The target is bacteriocin-protection protein: MAKKGAVHQLPADLRKALTSSKAVQAAWEDITPLARNEWICWVISAKKVETRSRRIERTRTELMEGMRRPCCWAGCPHR

The starting antibody Fv has a heavy chain (H:) and a light chain (L:), each numbered sequentially: VH: QVQLVQSGAEVKKPGASVKVSCKASGYTDTSYNIHWVRQAPGQRPEWMGWIHPVDGTTKYSQKFQDRVNLTRDTSASTVFMELINLRFEDTAIYYCIRLLGAAPWGQGTLVTVSS VL: EIVLTQSPLSLPVTLGQPASISCRSSQDFRKGNSSSNLNWFQQRPGQSPRRLIYKASHRDSGVPDRFSGSGSGTDFTLRISRVEAEDIGVYYCMQNINGILTFGQGTRLEIK

All the structures and binding outcomes described here were computed from modelled interfaces; none was measured.

### Mutant 1: H:p.Asn33Asp

The starting design served as the first template. In it H:Asn33, in CDR-H1, hydrogen-bonded to the target's Glu62 and Glu65 and packed against Glu65. The substitution exchanged its neutral amide for an acid of similar size.

With H:p.Asn33Asp installed, the mutant was predicted to prove a far inferior binder, and the template stayed. The model could not place this complex with confidence, so there were no new contacts to read. Repulsion between the new acid and the two target glutamates was a likely reason.

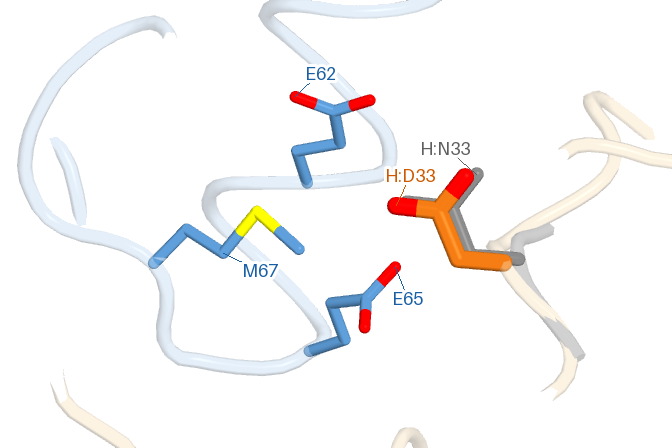
H:p.Asn33Asp laid onto the earlier design's pose, near the target's Glu62, Glu65 and Met67; old side chain gray, new one orange, target residues blue. These views use one predicted model apiece and draw its polar contacts as dashes; the text follows the consensus of the predictions, so the two can differ.

### Mutant 2: H:p.Ser31Asn/H:p.Tyr32Arg/H:p.Leu99Arg

Two of these substitutions fell in CDR-H1 and one in CDR-H3. H:Ser31 hydrogen-bonded to the target's Glu57 and packed on it, while its backbone bonded to Thr61. H:Tyr32 packed on Thr61, and H:Leu99 on Glu65.

Due to the three changes, the interaction was predicted to be undermined, and the template was kept. H:Asn31 lost the hydrogen bond to Glu57 but kept the other contacts. H:Arg32 formed a salt bridge with Glu65, though it also sat near the like-charged Arg60. H:Arg99 made only marginal contact with Glu65, and H:Asn33 and H:His35 both lost their hydrogen bonds to that residue. One new salt bridge probably did not repay those losses, but the share of each substitution is unknown.

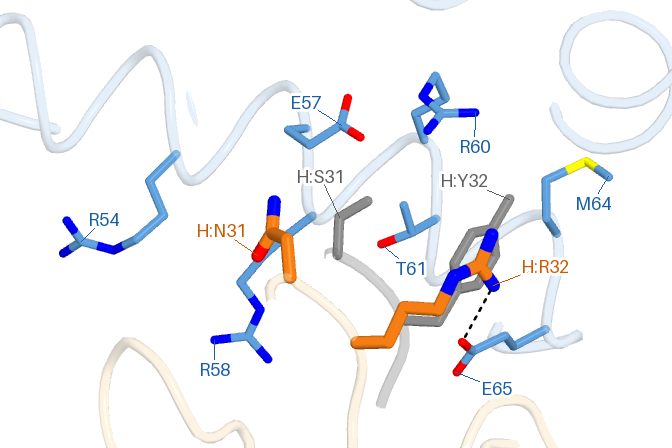
H:p.Ser31Asn and H:p.Tyr32Arg, with the target's Arg54, Glu57, Arg58, Arg60, Thr61, Met64 and Glu65.

### Mutant 3: L:p.Ile97Asp

L:Ile97, in CDR-L3, had no lasting contact with the target. The substitution replaced a greasy side chain with an acid.

As a result of L:p.Ile97Asp, affinity toward the target was predicted to be gained, and this mutant became the new template. Yet L:Asp97 touched nothing on the target either, and L:Asn33 even lost its hydrogen bond to Arg68. The contacts therefore do not explain the gain. Longer-range attraction to the target's nearby arginines is possible, but only a guess.

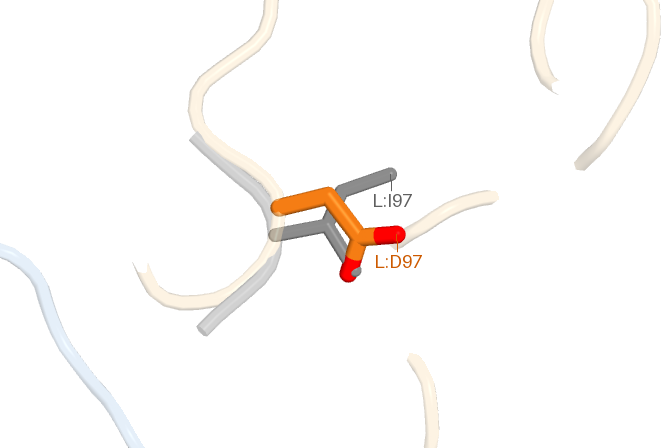
L:p.Ile97Asp, with no target residue close enough to be drawn.

### Mutant 4: L:p.Gly99Asp

Two residues further along CDR-L3, L:Gly99 lay at the edge of the interface, just reaching the target's Met67. Here too the substitution introduced an aspartate.

If L:p.Gly99Asp were made, the prediction ran, the binder would bind the target far worse. The template did not change. No trustworthy arrangement of the complex emerged, so any explanation is tentative: a charged side chain had been added beside a greasy methionine, where glycine had none.

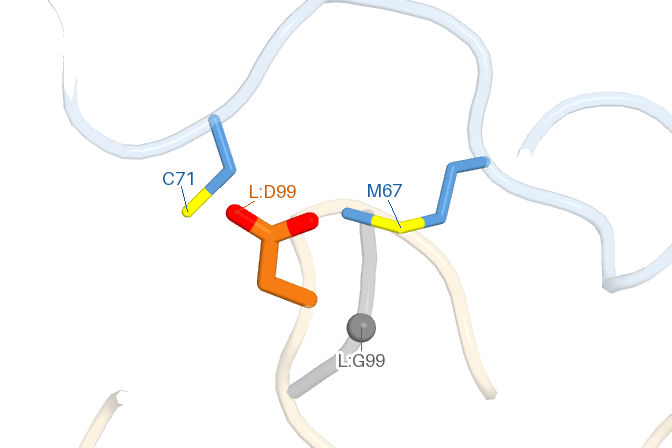
L:p.Gly99Asp laid onto the earlier design's pose, near the target's Met67 and Cys71.

### Mutant 5: H:p.Tyr32Asn/H:p.Asp55Asn/L:p.Ser35Pro

In the current template H:Tyr32 packed on the target's Thr61 and Glu65. H:Asp55, in CDR-H2, held a salt bridge with Arg58. L:Ser35, in CDR-L1, hydrogen-bonded to Asp30 and Arg68, and its backbone also bonded to Arg68.

With all three installed, the mutant was predicted to be a much inferior binder, and the template stayed. The modelled pose was too uncertain to show what replaced those contacts. The set removed an aromatic ring, a negative charge facing an arginine and a hydroxyl group; any of these could have hurt, and the mutant cannot say which.

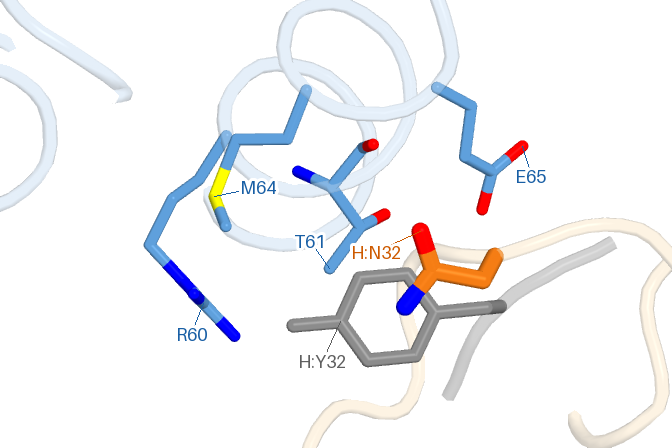
H:p.Tyr32Asn laid onto the earlier design's pose, near the target's Arg60, Thr61, Met64 and Glu65.

### Mutant 6: L:p.Asn98Arg

L:Asn98, in CDR-L3, packed on the target's Met67 and Arg69, and its side chain hydrogen-bonded to the backbone of Arg68 and Arg69. The substitution put a long, positively charged side chain there.

Due to L:p.Asn98Arg, the interaction was predicted to be severely undermined, and the template was retained. L:Arg98 merely grazed Gly66 and Met67, and both backbone hydrogen bonds were gone. A positive charge was probably a poor fit beside Arg68 and Arg69.

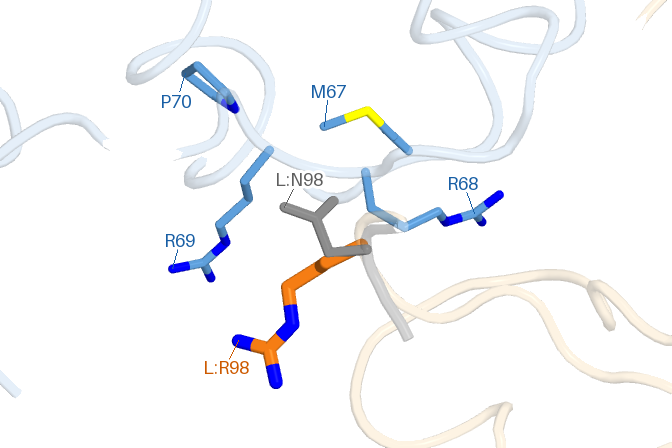
L:p.Asn98Arg, with the target's Met67, Arg68, Arg69 and Pro70.

### Mutant 7: H:p.Tyr32Phe/H:p.Asp55Ile/H:p.Thr58Ile

H:Tyr32 packed on the target's Thr61 and Glu65, H:Asp55 paired with Arg58, and H:Thr58, in CDR-H2, lightly touched Cys72. All three substitutions made the surface greasier.

As a result, affinity toward the target was predicted to be lost, and the template held. H:Phe32 kept the packing and added Met64. H:Ile55 packed on Arg54 and Arg58 but had no charge to offer them. H:Ile58 changed little, while H:Thr57 lost its packing on Cys72. The missing salt bridge is a plausible cause, though this combination could not isolate it.

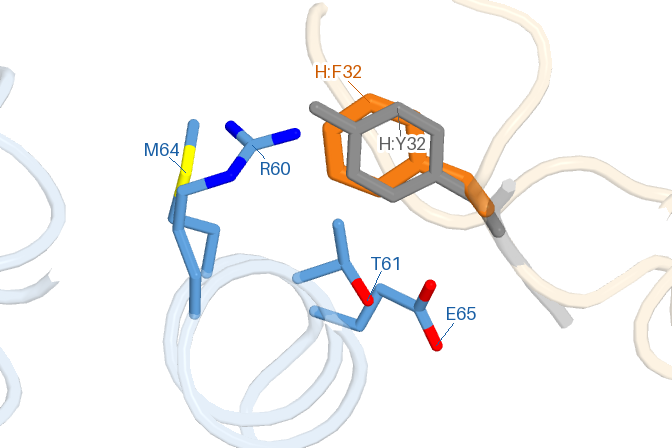
H:p.Tyr32Phe, with the target's Arg60, Thr61, Met64 and Glu65.

### Mutant 8: L:p.Gly32Asn

L:Gly32, in CDR-L1, made slight contact with the target's Thr32. The substitution gave it a neutral, polar side chain.

If L:p.Gly32Asn were made, the binder was expected to bind the target about equally well, so the template was not replaced. L:Asn32 found no lasting partner on the target, which fits the lack of any clear effect.

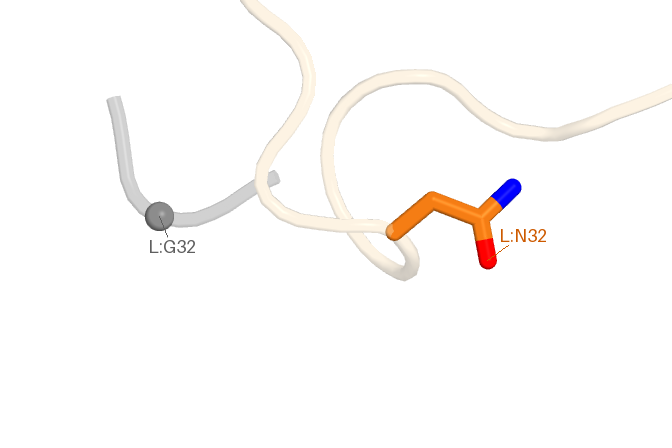
L:p.Gly32Asn, with the old binder laid onto the new pose and no target residue close enough to be drawn.

### Mutant 9: H:p.Asn33Ile/L:p.Gly32Glu/L:p.Ser35Ile

H:Asn33 hydrogen-bonded to the target's Glu62 and Glu65, with a further backbone bond to Glu65. L:Gly32 lay close to Thr32, and L:Ser35 hydrogen-bonded to Asp30 and Arg68.

With these three installed, the mutant was predicted to prove a far inferior binder, and the template remained. H:Ile33 packed on both glutamates but lost every hydrogen bond to them. L:Ile35 packed on Asp30, likewise without its former bonds. L:Glu32 made only fringe contact with Thr32 and Arg68. Greasy side chains facing charged ones probably cost binding, but the blame cannot be divided.

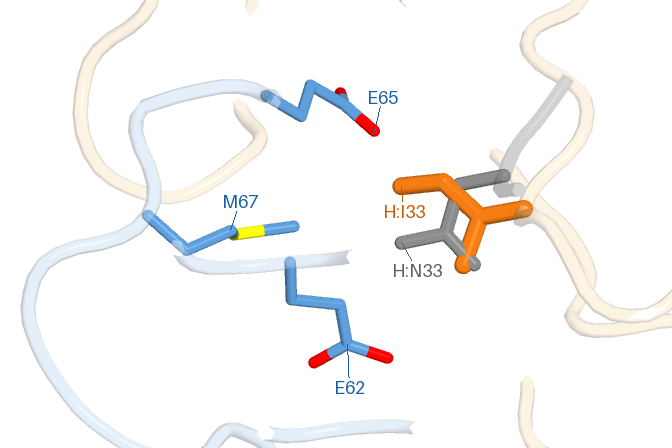
H:p.Asn33Ile, with the target's Glu62, Glu65 and Met67.

### Mutant 10: H:p.Tyr32Phe/H:p.Asn33Ser/L:p.Asn33Tyr

H:Tyr32 packed on the target's Thr61 and Glu65, H:Asn33 hydrogen-bonded to Glu62 and Glu65, and L:Asn33, in CDR-L1, packed on Arg68.

Due to this trio, the interaction was predicted to be badly undermined, and the template was unchanged. The complex could not be modelled with confidence. The smaller H:Ser33 may have reached the glutamates less well, and the bulky L:Tyr33 may have fitted poorly, but nothing here separates the two.

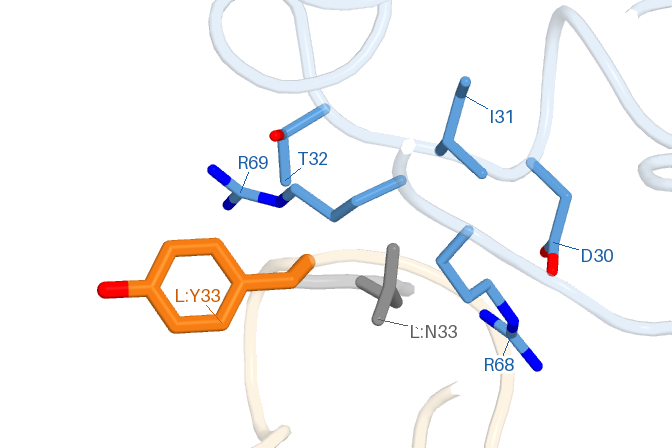
L:p.Asn33Tyr laid onto the earlier design's pose, near the target's Asp30, Ile31, Thr32, Arg68 and Arg69.

### Mutant 11: H:p.Thr57Ile/H:p.Thr58Ile/H:p.Leu99Phe

H:Thr57, in CDR-H2, hydrogen-bonded to the target's Arg58 and packed on Cys72. H:Thr58 and H:Leu99 had only peripheral contacts, the first with Cys72, the second with Met64 and Glu65.

As a result of the three substitutions, affinity toward the target was predicted to be lost, and the template stayed. H:Ile57 packed on Arg58 and Cys72 but gave up the hydrogen bond. The other two positions looked much as before, while the neighbouring H:Leu100 lost its packing on Met64. The lost polar contact with Arg58 may have mattered, though the changes came together.

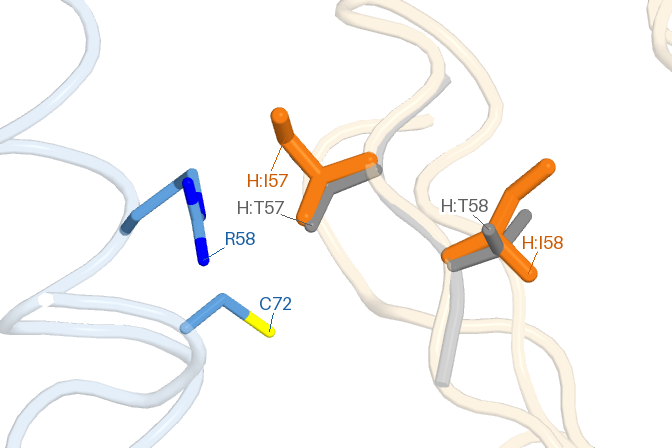
H:p.Thr57Ile and H:p.Thr58Ile, with the target's Arg58 and Cys72.

### Mutant 12: L:p.Phe29Leu/L:p.Gly32Asp/L:p.Asn33Ser

All three substitutions lay in CDR-L1. L:Phe29 had no steady target contact, L:Gly32 only skimmed the target's Thr32, and L:Asn33 packed on Arg68.

If the three were made together, the binder was predicted to bind the target better, and this mutant became the new template. L:Asp32 formed a salt bridge with Arg69, packed on Arg68 and Arg69, and bonded backbone to backbone with Thr32. L:Ser33 hydrogen-bonded to Asp30 and kept its packing on Arg68. The backbones of L:Leu29 and L:Lys31 now bonded to Arg68. An acid facing arginines suggests a reason, but at this stage the credit belonged to the set.

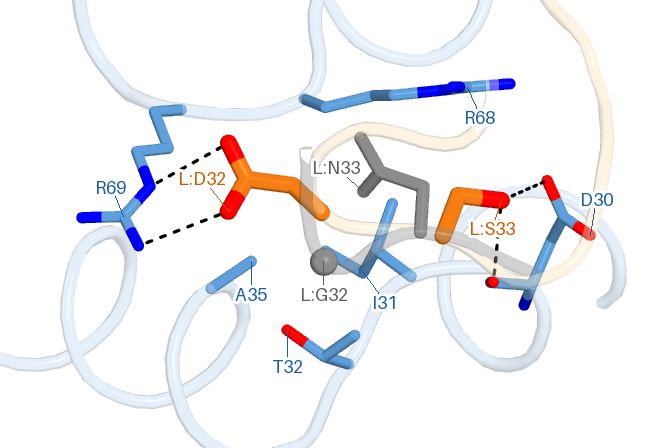
L:p.Asn33Ser and L:p.Gly32Asp, with the target's Asp30, Ile31, Thr32, Ala35, Arg68 and Arg69.

### Mutant 13: H:p.His52Arg

H:His52, in CDR-H2, packed on the target's Arg58. The substitution brought a longer, positively charged side chain.

With H:p.His52Arg installed, the mutant was predicted to be a far inferior binder, and the template stood. H:Arg52 did gain a salt bridge with Glu62, but it crowded the like-charged Arg58. Hydrogen bonds from H:Ser31 to Glu57 and from H:Asn33 to Glu62 disappeared, as did the packing of H:Trp50 on Cys72. Charge repulsion at Arg58 probably contributed.

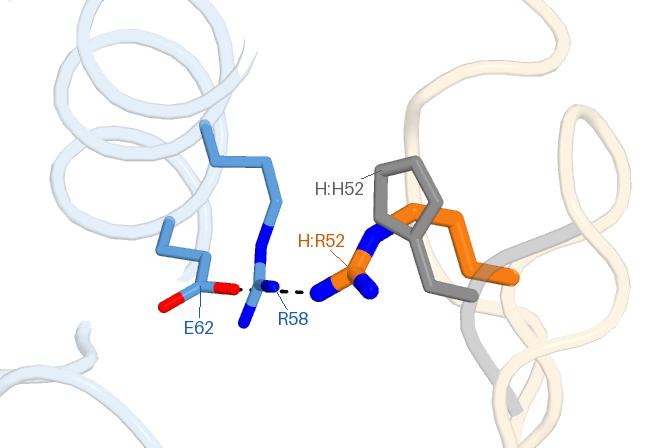
H:p.His52Arg, with the target's Arg58 and Glu62.

### Mutant 14: L:p.Asp32Gly

This substitution returned one CDR-L1 position to glycine and left its two companions in place. L:Asp32 held the salt bridge with the target's Arg69, the packing on Arg68 and Arg69, and the backbone bond to Thr32.

Due to L:p.Asp32Gly, the interaction was predicted to be undermined, and the template was kept. L:Gly32 had no steady contact. On the heavy chain some contacts appeared, including a hydrogen bond from H:His35 to Glu65, and others vanished, including the one from H:Ser31 to Glu57. Loss of the acid facing Arg69 is the simplest reading, and it suggests that L:Asp32 supplied part of the earlier gain.

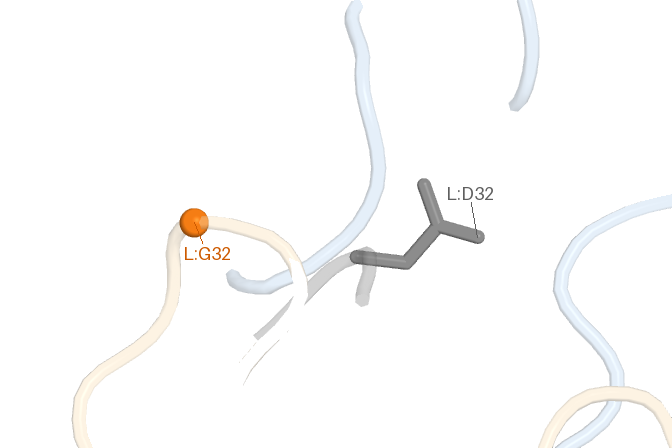
L:p.Asp32Gly, with the old binder laid onto the new pose and no target residue close enough to be drawn.

### Mutant 15: H:p.Leu99Gln

H:Leu99, in CDR-H3, made only glancing contact with the target's Met64 and Glu65. The substitution swapped a greasy side chain for a polar, uncharged one.

As a result of H:p.Leu99Gln, affinity toward the target was predicted to be neither clearly gained nor lost, and the template was not replaced. H:Gln99 touched the same two residues just as lightly, so this position probably contributed little through its side chain.

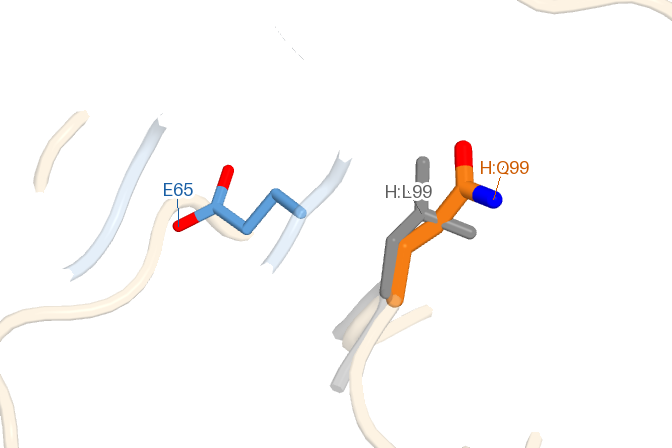
H:p.Leu99Gln, with the target's Glu65.

### Mutant 16: H:p.Asp55Ile

H:Asp55, in CDR-H2, held its salt bridge with the target's Arg58. This time isoleucine was installed there alone.

If H:p.Asp55Ile were made, the prediction was that the binder would bind the target far worse, and the template stayed. No reliable pose came out of the modelling. Losing the negative charge opposite Arg58 was the likely reason, and here no companion substitution shared the blame.

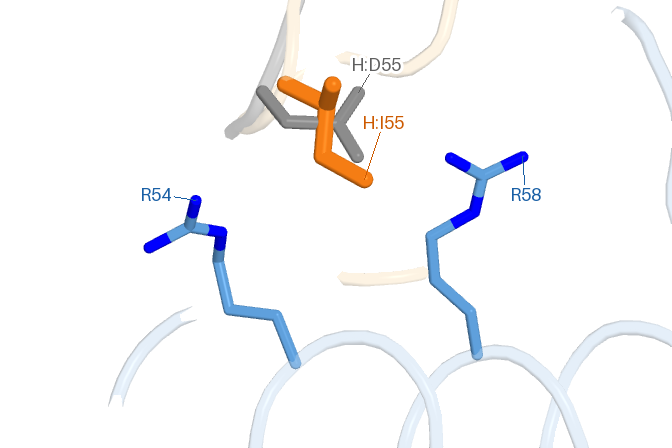
H:p.Asp55Ile laid onto the earlier design's pose, near the target's Arg54 and Arg58.

### The final template

The best design overall was therefore mutant 12, which carried L:p.Phe29Leu/L:p.Gly32Asp/L:p.Asn33Ser on top of L:p.Ile97Asp. It was predicted to bind far better than the starting design: VH: QVQLVQSGAEVKKPGASVKVSCKASGYTDTSYNIHWVRQAPGQRPEWMGWIHPVDGTTKYSQKFQDRVNLTRDTSASTVFMELINLRFEDTAIYYCIRLLGAAPWGQGTLVTVSS VL: EIVLTQSPLSLPVTLGQPASISCRSSQDLRKDSSSSNLNWFQQRPGQSPRRLIYKASHRDSGVPDRFSGSGSGTDFTLRISRVEAEDIGVYYCMQNDNGILTFGQGTRLEIK

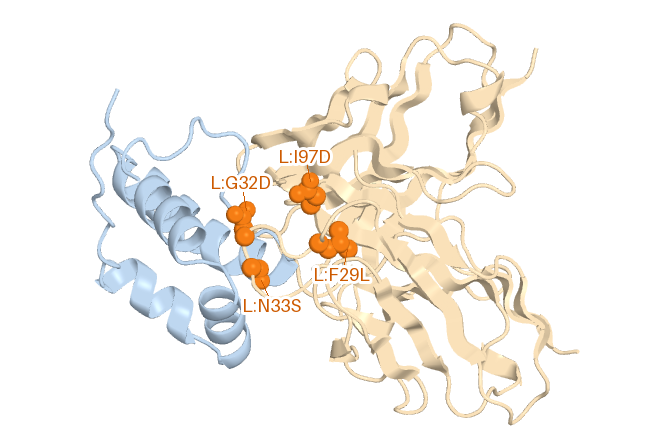
The whole final complex, target pale blue and binder pale orange, with side chains that differ from the start as orange spheres.

### What this target wants from a binder

The predictions favored matching the target's charges. Arg58 wanted an acid at H:55, where losing aspartate alone was costly, and no added positive charge at H:52. Arg69 wanted an acid at L:32: aspartate helped there, whereas asparagine in an earlier template made no clear difference. Glutamate at L:32 appeared only in a losing combination, so it remains unjudged.

Opposite Glu62 and Glu65, H:33 favored a neutral side chain that can hydrogen-bond. Aspartate failed there alone; isoleucine and serine failed only in company. At L:98, asparagine suited the backbone of Arg68 and Arg69, and arginine did not.

Other lessons are looser. Every change at H:Tyr32 lost, but always alongside others, so keeping its packing on Thr61 and Glu65 is merely prudent. The same caution covers H:Ser31, H:Thr57 and L:Ser35, whose hydrogen bonds are worth preserving. H:99 tolerated glutamine. Aspartate helped at L:97 for reasons the contacts do not show, yet did great harm at L:99, where glycine is best kept. Acids, then, were favored at particular positions, not everywhere near the arginines.